# Fitting a minibinder to an actinomycete UPF0225 protein

A tryptophan sat in a helix at the binding site, its broad aromatic ring sharing the surface with small hydrophobic side chains, acidic residues and several arginines. It belonged to our target, the UPF0225 protein NCTC10485_02928 from Actinomycetes.

The target sequence was: MRSTDPCPCGNDSVFGHCCLPLHVGEHQAAGAEELMRARYSAYATGNPDYVWASWHPRTRPAQLDIDQGPQWLGLRIVDTVAGRPGDDQGEVEFIARHDEGVLHERSRFSVRAGRWFYVDGDLLP

The starting minibinder, 87 residues long, was: NDEQRAEIMAYQIYIKNRWKKNLLKIRKELRKKPKKDYSEDELAEAEDTETNIEYAKKIIKKAKKKFRKFGREHLGRNIGLEDFDVQ

Predicted structure:
């Protein structure tokens, strides 16, 4: 993935102006949806370290064995509950397509020390 | 192909280095004042930053080792980041 390629998250922007600044810590996600999109892009571009670093320390696995998963093909945000700038909690329901099927999840997010983190989620049919 | 795979590995190391560099900037900013003057949020940020720096050091070391091994085993040569155009 080059900084001039379309961002995998589905925003109408290039990676270098969308999720890359979040991945390298130059910017912080303003809300839960932006964090969700950045985490998806991290999976899609082979950056498991952002997935780890954005995982809430309370729920983060002690070790993450983030080998290559499926090939991710697209992301659709289905719904959000809170998670706007200024909130301290939020939920994002999304559908992520991959080469073996679909991941449908409602993910929970919270703020810690002024930054958004992924907490956990529920798989949906 | 193996050359493209090595380019992806080099890019991933470049991204990890940028992330670590930004973590070090955050730590430097926090250290401008003594820890006794930190707010609760600053204490948490300092803890998270130190954890992330240690993690970043470990994953960069591991990623570089895998990258060099890949060059020897799959490309038949010693490779460095300078051999690839990353951005």
């Amino acid at each position: 993935m080059r900084s001039t390629d379309p961002c995998p998250c589905g925003n109408d922007s290039v990676f270098g102006h969308c999720c890359l600044p979040l991945h390298v810590g130059e910017h912080q996600a303003a809300g839960a949806e932006e964090l969700m999109r950045a985490r998806y892009s991290a999976y899609a571009t082979g950056n498991p370290d952002y997935v780890w670093a954005s995982w809430h320390p309370r729920t983060r696995p002690a070790q993450l064995d983030i080998d290559q998963g499926p090939q991710w093909l697209g992301l659709r945000i289905v719904d959000t509950v809170a998670g706007r700038p200024g909130d301290d909690q939020g939920e994002v329901e999304f559908i992520a397509r991959h080469d073996e099927g679909v991941l449908h999840e409602r993910s929970r997010f919270s703020v810690r020390a002024g930054r958004w983190f992924y907490v956990d989620g529920d798989l949906l049919p | 192909n193996d050359e493209q795979r090595a380019e992806i590995m080099a890019y991933q190391i470049y991204i990890k280095n940028r992330w670590k560099k930004n973590l070090l900037k955050i730590r430097k900013e926090l250290r401008k004042k003594p820890k006794k003057d930190y707010s609760e949020d600053e204490l948490a940020e300092a803890e998270d930053t130190e954890t992330n720096i240690e993690y970043a050091k470990k994953i960069i070391k591991k990623a570089k080792k895998k990258f060099r091994k890949f060059g020897r085993e799959h490309l038949g040569r010693n490779i460095g980041l300078e051999d690839f155009d990353v951005q």

Nothing was measured at the bench: every structure and every effect on binding was a model's prediction.

The binder met the target with two helices. Helix 1 reached the target's Arg2, Val24, Glu26 and Asp49, while helix 2 lay against its Asp49, Trp52, Arg112 and Ala113. Each new design was built on the best design so far.

## The target's Val24 and Ala113

The first design combined Q12R+R18M+N22R, all in helix 1. Compared with the start, it showed a large loss of predicted affinity. The binder's Arg12 hydrogen-bonded to the backbone of target Thr45, which glutamine had only grazed. However, Met18 lacked arginine's salt bridge to target Glu26, and Arg22 lay against target Val24 without asparagine's backbone hydrogen bond. Elsewhere, binder Glu47 lost its salt bridge to target Arg112, while binder Lys66 gained one to target Asp67. The lost polar contacts probably mattered, but no single substitution could be blamed.

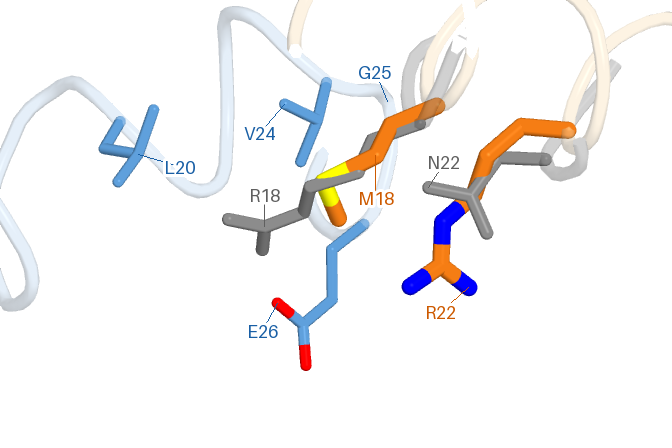
N22R and R18M beside target Leu20, Val24, Gly25 and Glu26, with old side chains gray, new ones orange and target residues blue. Throughout, dashed lines are the polar contacts of just the one model drawn; the text follows the consensus of the predictions, so the two can differ.

Once D41L was introduced in helix 2, the binder was predicted to be neither tighter nor weaker. Leucine rested on target Ala113 just as aspartate had, suggesting that this contact cared little about charge. The start remained the best design so far.

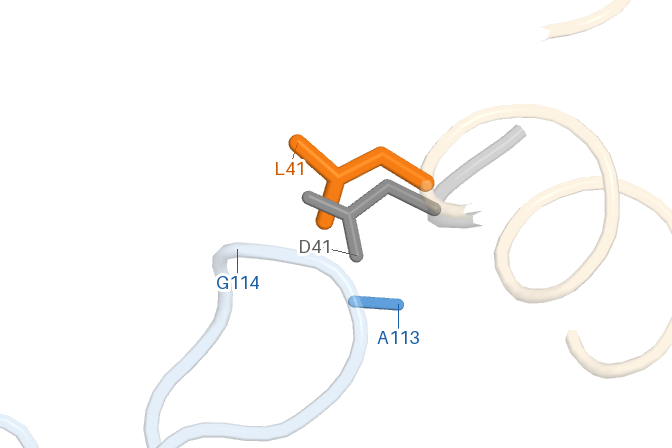
D41L beside target Ala113 and Gly114.

## Around the target's Trp52 and Leu20

The next design modified helix 2 through Y55I, and its predicted affinity fell. The binder's tyrosine had spanned target Asp49 and Trp52, whereas isoleucine touched only the tryptophan. A short, branched side chain apparently could not cover the surface that the ring had.

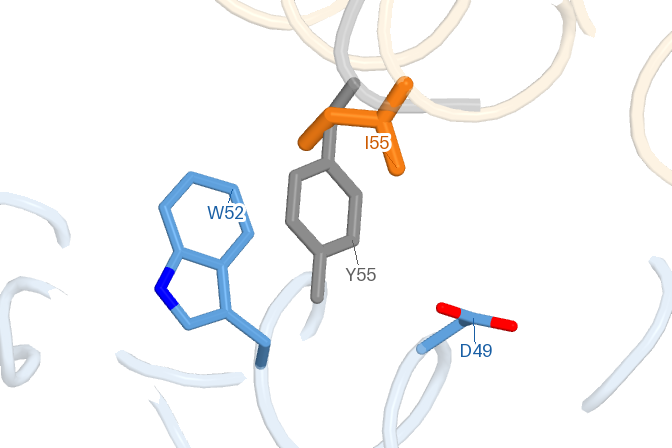
Y55I beside target Asp49 and Trp52.

Bearing I15M in helix 1, the binder was expected to bind with about the same strength. Isoleucine had only brushed target Leu20, Val24 and Asn47. Methionine settled against Leu20 and Val24, but the added hydrophobic contact brought no clear benefit, and the substitution was dropped.

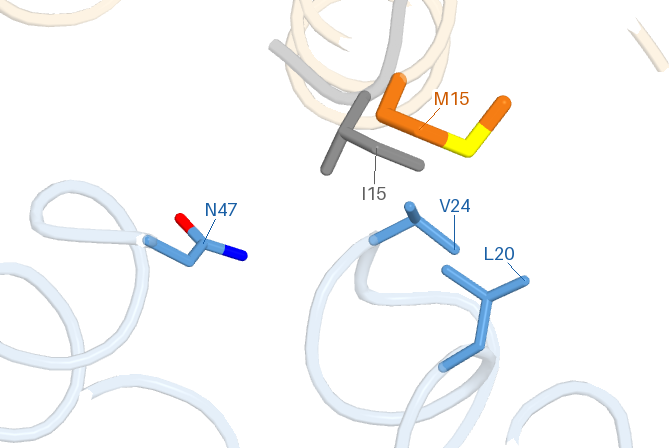
I15M near target Leu20, Val24 and Asn47.

Against the best design so far, the binder carrying T51W in helix 2 showed a large loss of computed affinity. Threonine had made glancing contact with target Trp52 and Arg60. The new tryptophan found no lasting partner, and binder Glu47 lost its salt bridge to target Arg112. The bulky ring may have disturbed how the helix sat.

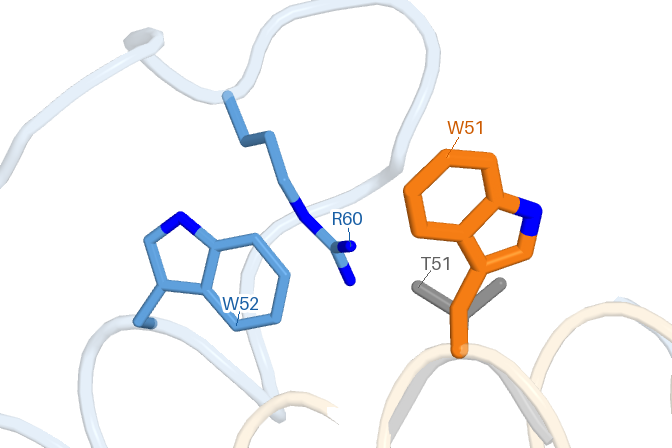
T51W near target Trp52 and Arg60.

Once I15E was introduced, the design became a tighter binder in the model. Glutamate lay against target Leu20, which isoleucine had hardly reached, and the binder's Tyr11 now leaned on target Arg2. Since methionine had not helped, polarity may have suited this position, although no new salt bridge explained the gain. This became the best design so far, and I15E was carried forward.

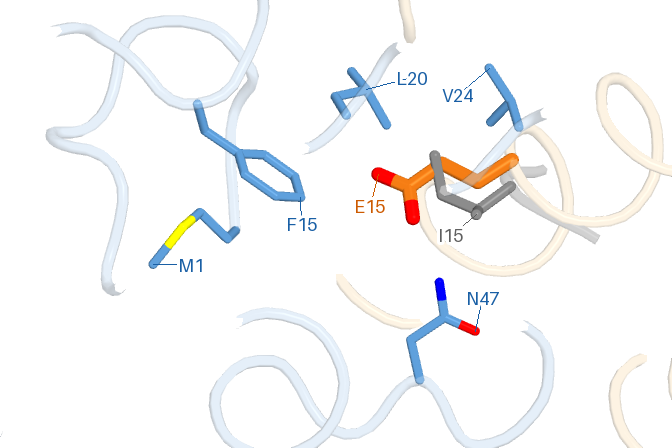
I15E among target Met1, Phe15, Leu20, Val24 and Asn47.

## Helix 2 across the target's Trp52 and Ala53

The binder was then modified through Y11Q+D48W+T51F, and its predicted affinity dropped. Its Gln11 lost tyrosine's contact with target Arg2, while its Phe51 lay on target Trp52, as threonine by now did. At binder position 48, tryptophan gave up aspartate's salt bridge to target Arg112, instead hydrogen-bonding to the target's Ala53 backbone and touching its Arg115 and Phe117. Binder Glu45 also paired with target Arg115. The new contacts evidently did not compensate, though this design alone could not apportion the loss.

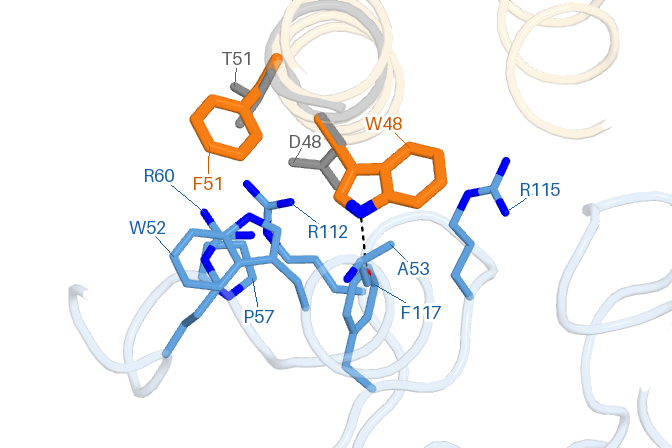
D48W and T51F near target Trp52, Ala53, Arg112, Arg115 and Phe117.

Bearing T51W, this time on top of I15E, the binder was predicted to bind far less strongly. Threonine had rested against target Trp52, but the variant could not be placed reliably, so its contacts were unknown. The result again suggested too little room for tryptophan.

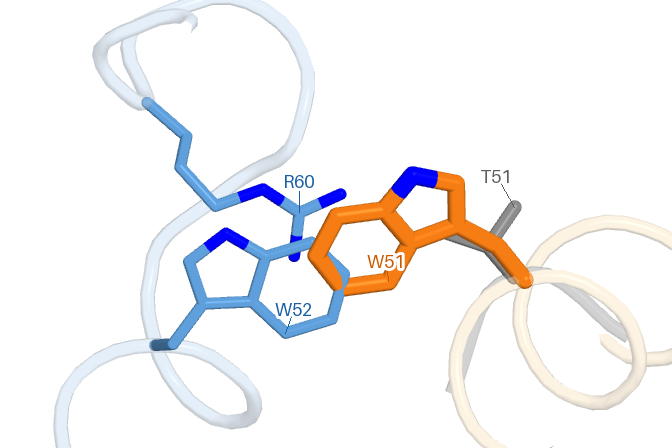
T51W laid onto the earlier design's pose, near target Trp52 and Arg60.

In comparison with the best design so far, the binder carrying N52H in helix 2 showed essentially no change in modelled affinity. Asparagine had skimmed target Trp52, Ala53 and Arg60, and histidine made fuller contact with Trp52 and Ala53. That closer fit seemed to add little, and asparagine stayed.

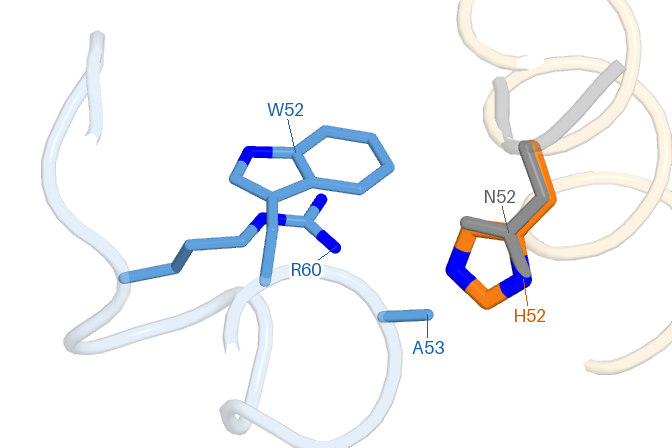
N52H beside target Trp52, Ala53 and Arg60.

## Helix 1, from the target's N-terminus to its Glu26

Once Y11Q was introduced alone, predicted binding became neither tighter nor weaker. Tyrosine's contact with target Arg2 gave way to a faint touch on target Met1, and binder Glu45 again formed a salt bridge with target Arg115. The substitution was not kept, but it pointed to helix 2 as the likelier source of the loss with Y11Q+D48W+T51F.

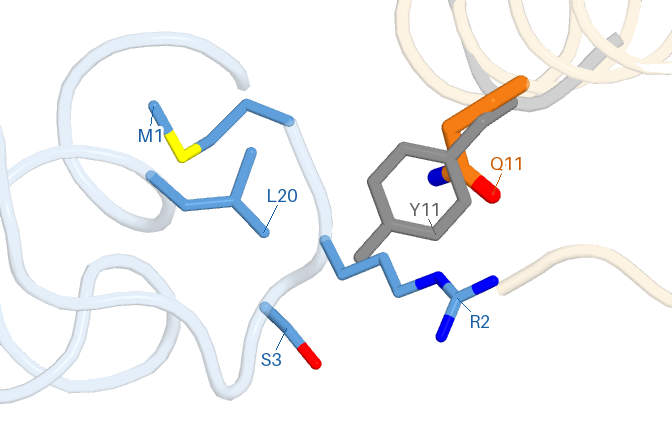
Y11Q near target Met1, Arg2, Ser3 and Leu20.

Another design modified the binder through E15D, and its computed affinity held roughly steady. Aspartate kept glutamate's contact with target Leu20 and added target Val24. Either acid apparently served, despite the difference in length, so glutamate remained.

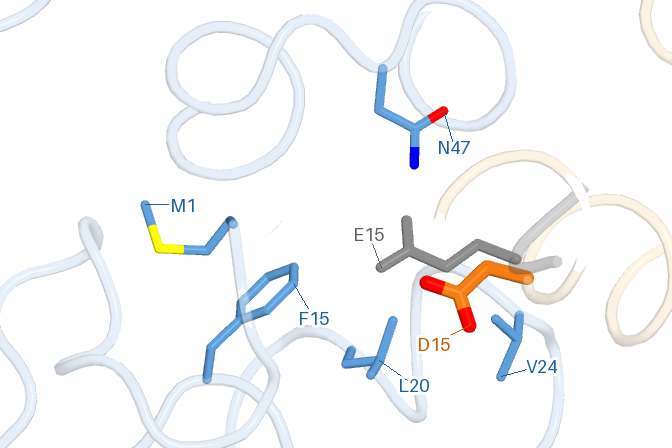
E15D among target Met1, Phe15, Leu20, Val24 and Asn47.

With N22G, the binder was expected to bind much less strongly. Asparagine had hydrogen-bonded to the backbone of target Val24, whereas glycine made no sustained contact. Glycine can also destabilize a helix, but the earlier design with arginine here had lost the same bond, consistent with that bond being an anchor.

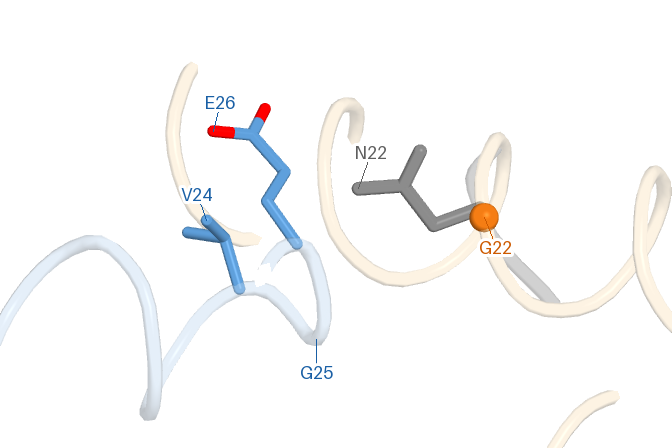
N22G beside target Val24, Gly25 and Glu26.

Relative to the best design so far, the binder carrying Y11S showed no real change in predicted affinity. Serine lost tyrosine's contact with target Arg2 and found no stable replacement. As with glutamine, this implied that the tyrosine contributed little, and the design was set aside.

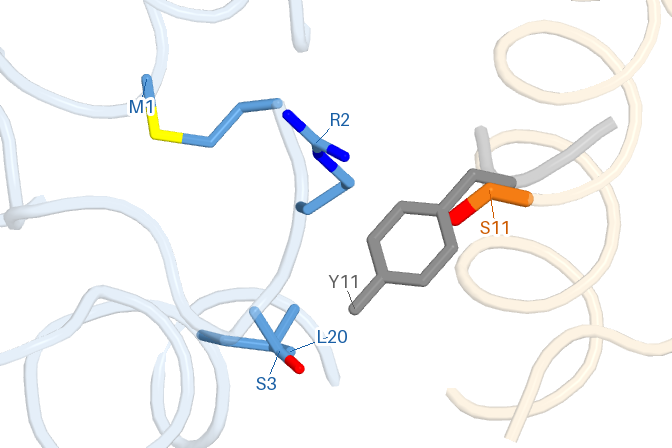
Y11S near target Met1, Arg2, Ser3 and Leu20.

Once R18N was introduced, the design became a weaker binder in the model. Asparagine still touched target Val24 but, being short and neutral, could not replace arginine's salt bridge to target Glu26. Methionine had lost that bridge too, so the positive charge probably mattered.

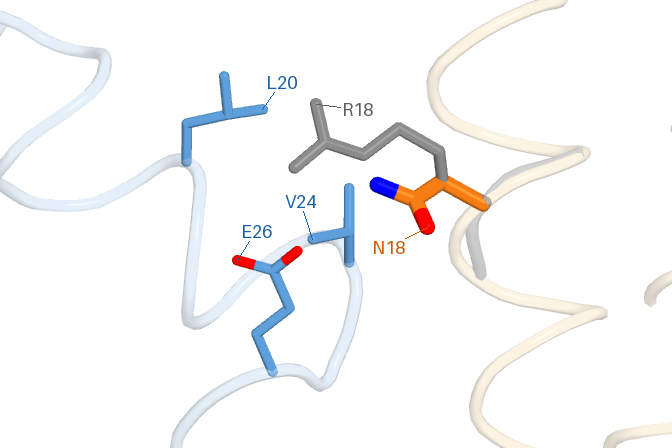
R18N near target Leu20, Val24 and Glu26.

## The target's arginines and Asp49

Helix 2 was next modified through D48Y, and predicted affinity fell. Like tryptophan before it, tyrosine traded the salt bridge to target Arg112 for a hydrogen bond to the target's Ala53 backbone and contact with its Arg115 and Phe117. Binder Glu45 paired with target Arg115, but binder Trp19 came away from target Ala53. A small acid facing arginine appeared to suit this spot better than an aromatic ring.

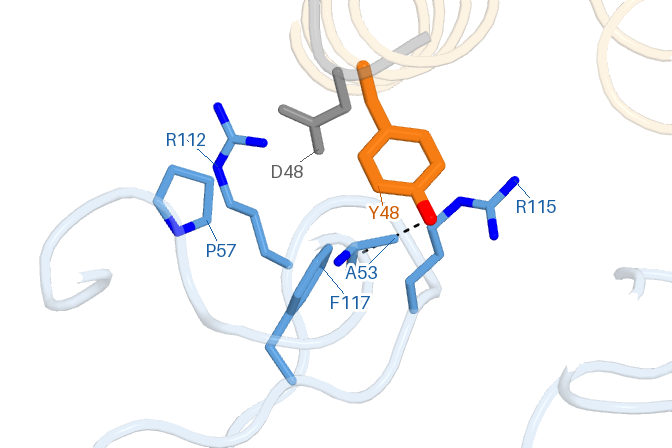
D48Y among target Ala53, Pro57, Arg112, Arg115 and Phe117.

Bearing Y11F+E15Q+E45L, the binder was predicted to bind more strongly. Where tyrosine had met only target Arg2, phenylalanine nestled among the target's Met1, Arg2, Ser3 and Phe15. Binder Gln15 kept target Leu20 and added Val24. In helix 2, Leu45 lay along target Arg115, whereas glutamate had merely grazed target Ala113. Better packing on both helices was a plausible cause, though no substitution was tested alone. All three were carried forward.

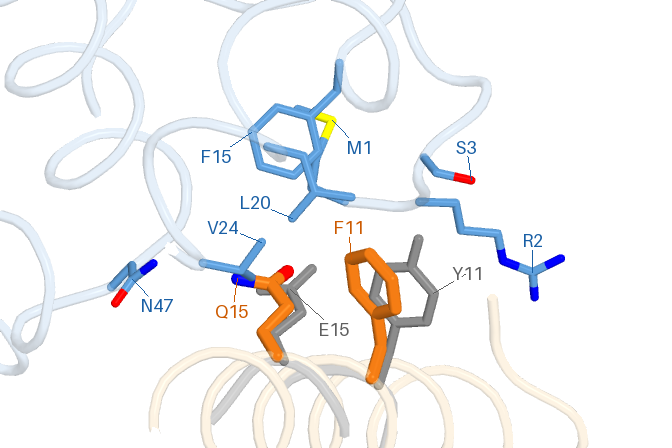
E15Q and Y11F near target Met1, Arg2, Ser3, Phe15, Leu20 and Val24.

Compared with that design, the binder carrying I59S in helix 2 showed a gain in predicted affinity. Isoleucine had pressed a nonpolar side chain against target Asp49, while serine gave it a hydrogen bond. A hydroxyl was probably the better neighbour for a carboxylate, and the substitution was kept.

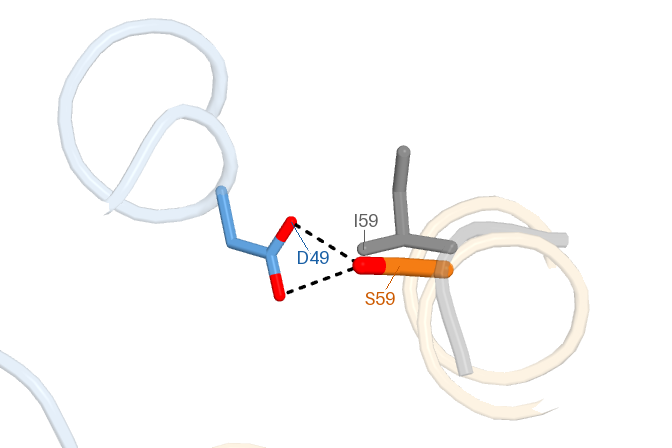
I59S beside target Asp49.

## The whole interface

The best design overall carried Y11F+I15Q+E45L+I59S relative to the start. It was predicted to bind far better, with a confidently modelled interface.

Its sequence was: NDEQRAEIMAFQIYQKNRWKKNLLKIRKELRKKPKKDYSEDELALAEDTETNIEYAKKSIKKAKKKFRKFGREHLGRNIGLEDFDVQ

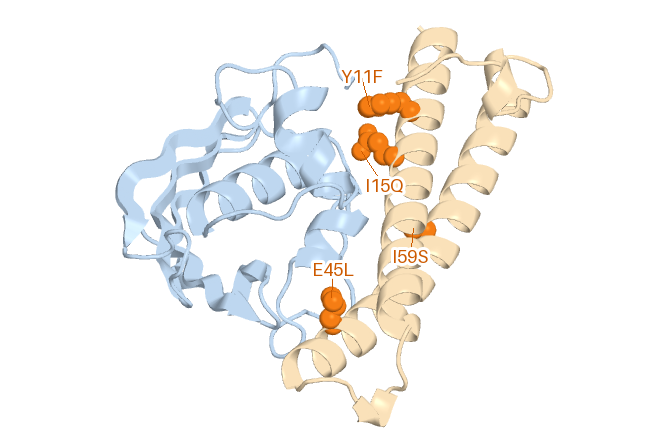
The whole final complex, with the target pale blue, the binder pale orange and side chains that differ from the start as orange spheres.

So what did this target want? On binder helix 1, the predictions favored Asn22 for its hydrogen bond to the target's Val24 backbone and Arg18 for its salt bridge to target Glu26. They also favored a polar side chain at binder position 15, best of all glutamine in company with Phe11 and Leu45. The binder's Glu7, Lys16 and Trp19 contacted the target in both the starting and final designs but were never varied.

On helix 2, they favored Asp48 alongside Glu47 facing target Arg112, the small Thr51 and aromatic Tyr55 against target Trp52, and the hydroxyl of Ser59 for target Asp49. Binder positions 41 and 52 tolerated the substitutions tried. The predictions argued against large rings at binder positions 48 and 51, against shrinking Tyr55 to isoleucine, and against giving up an established salt bridge or hydrogen bond for extra packing.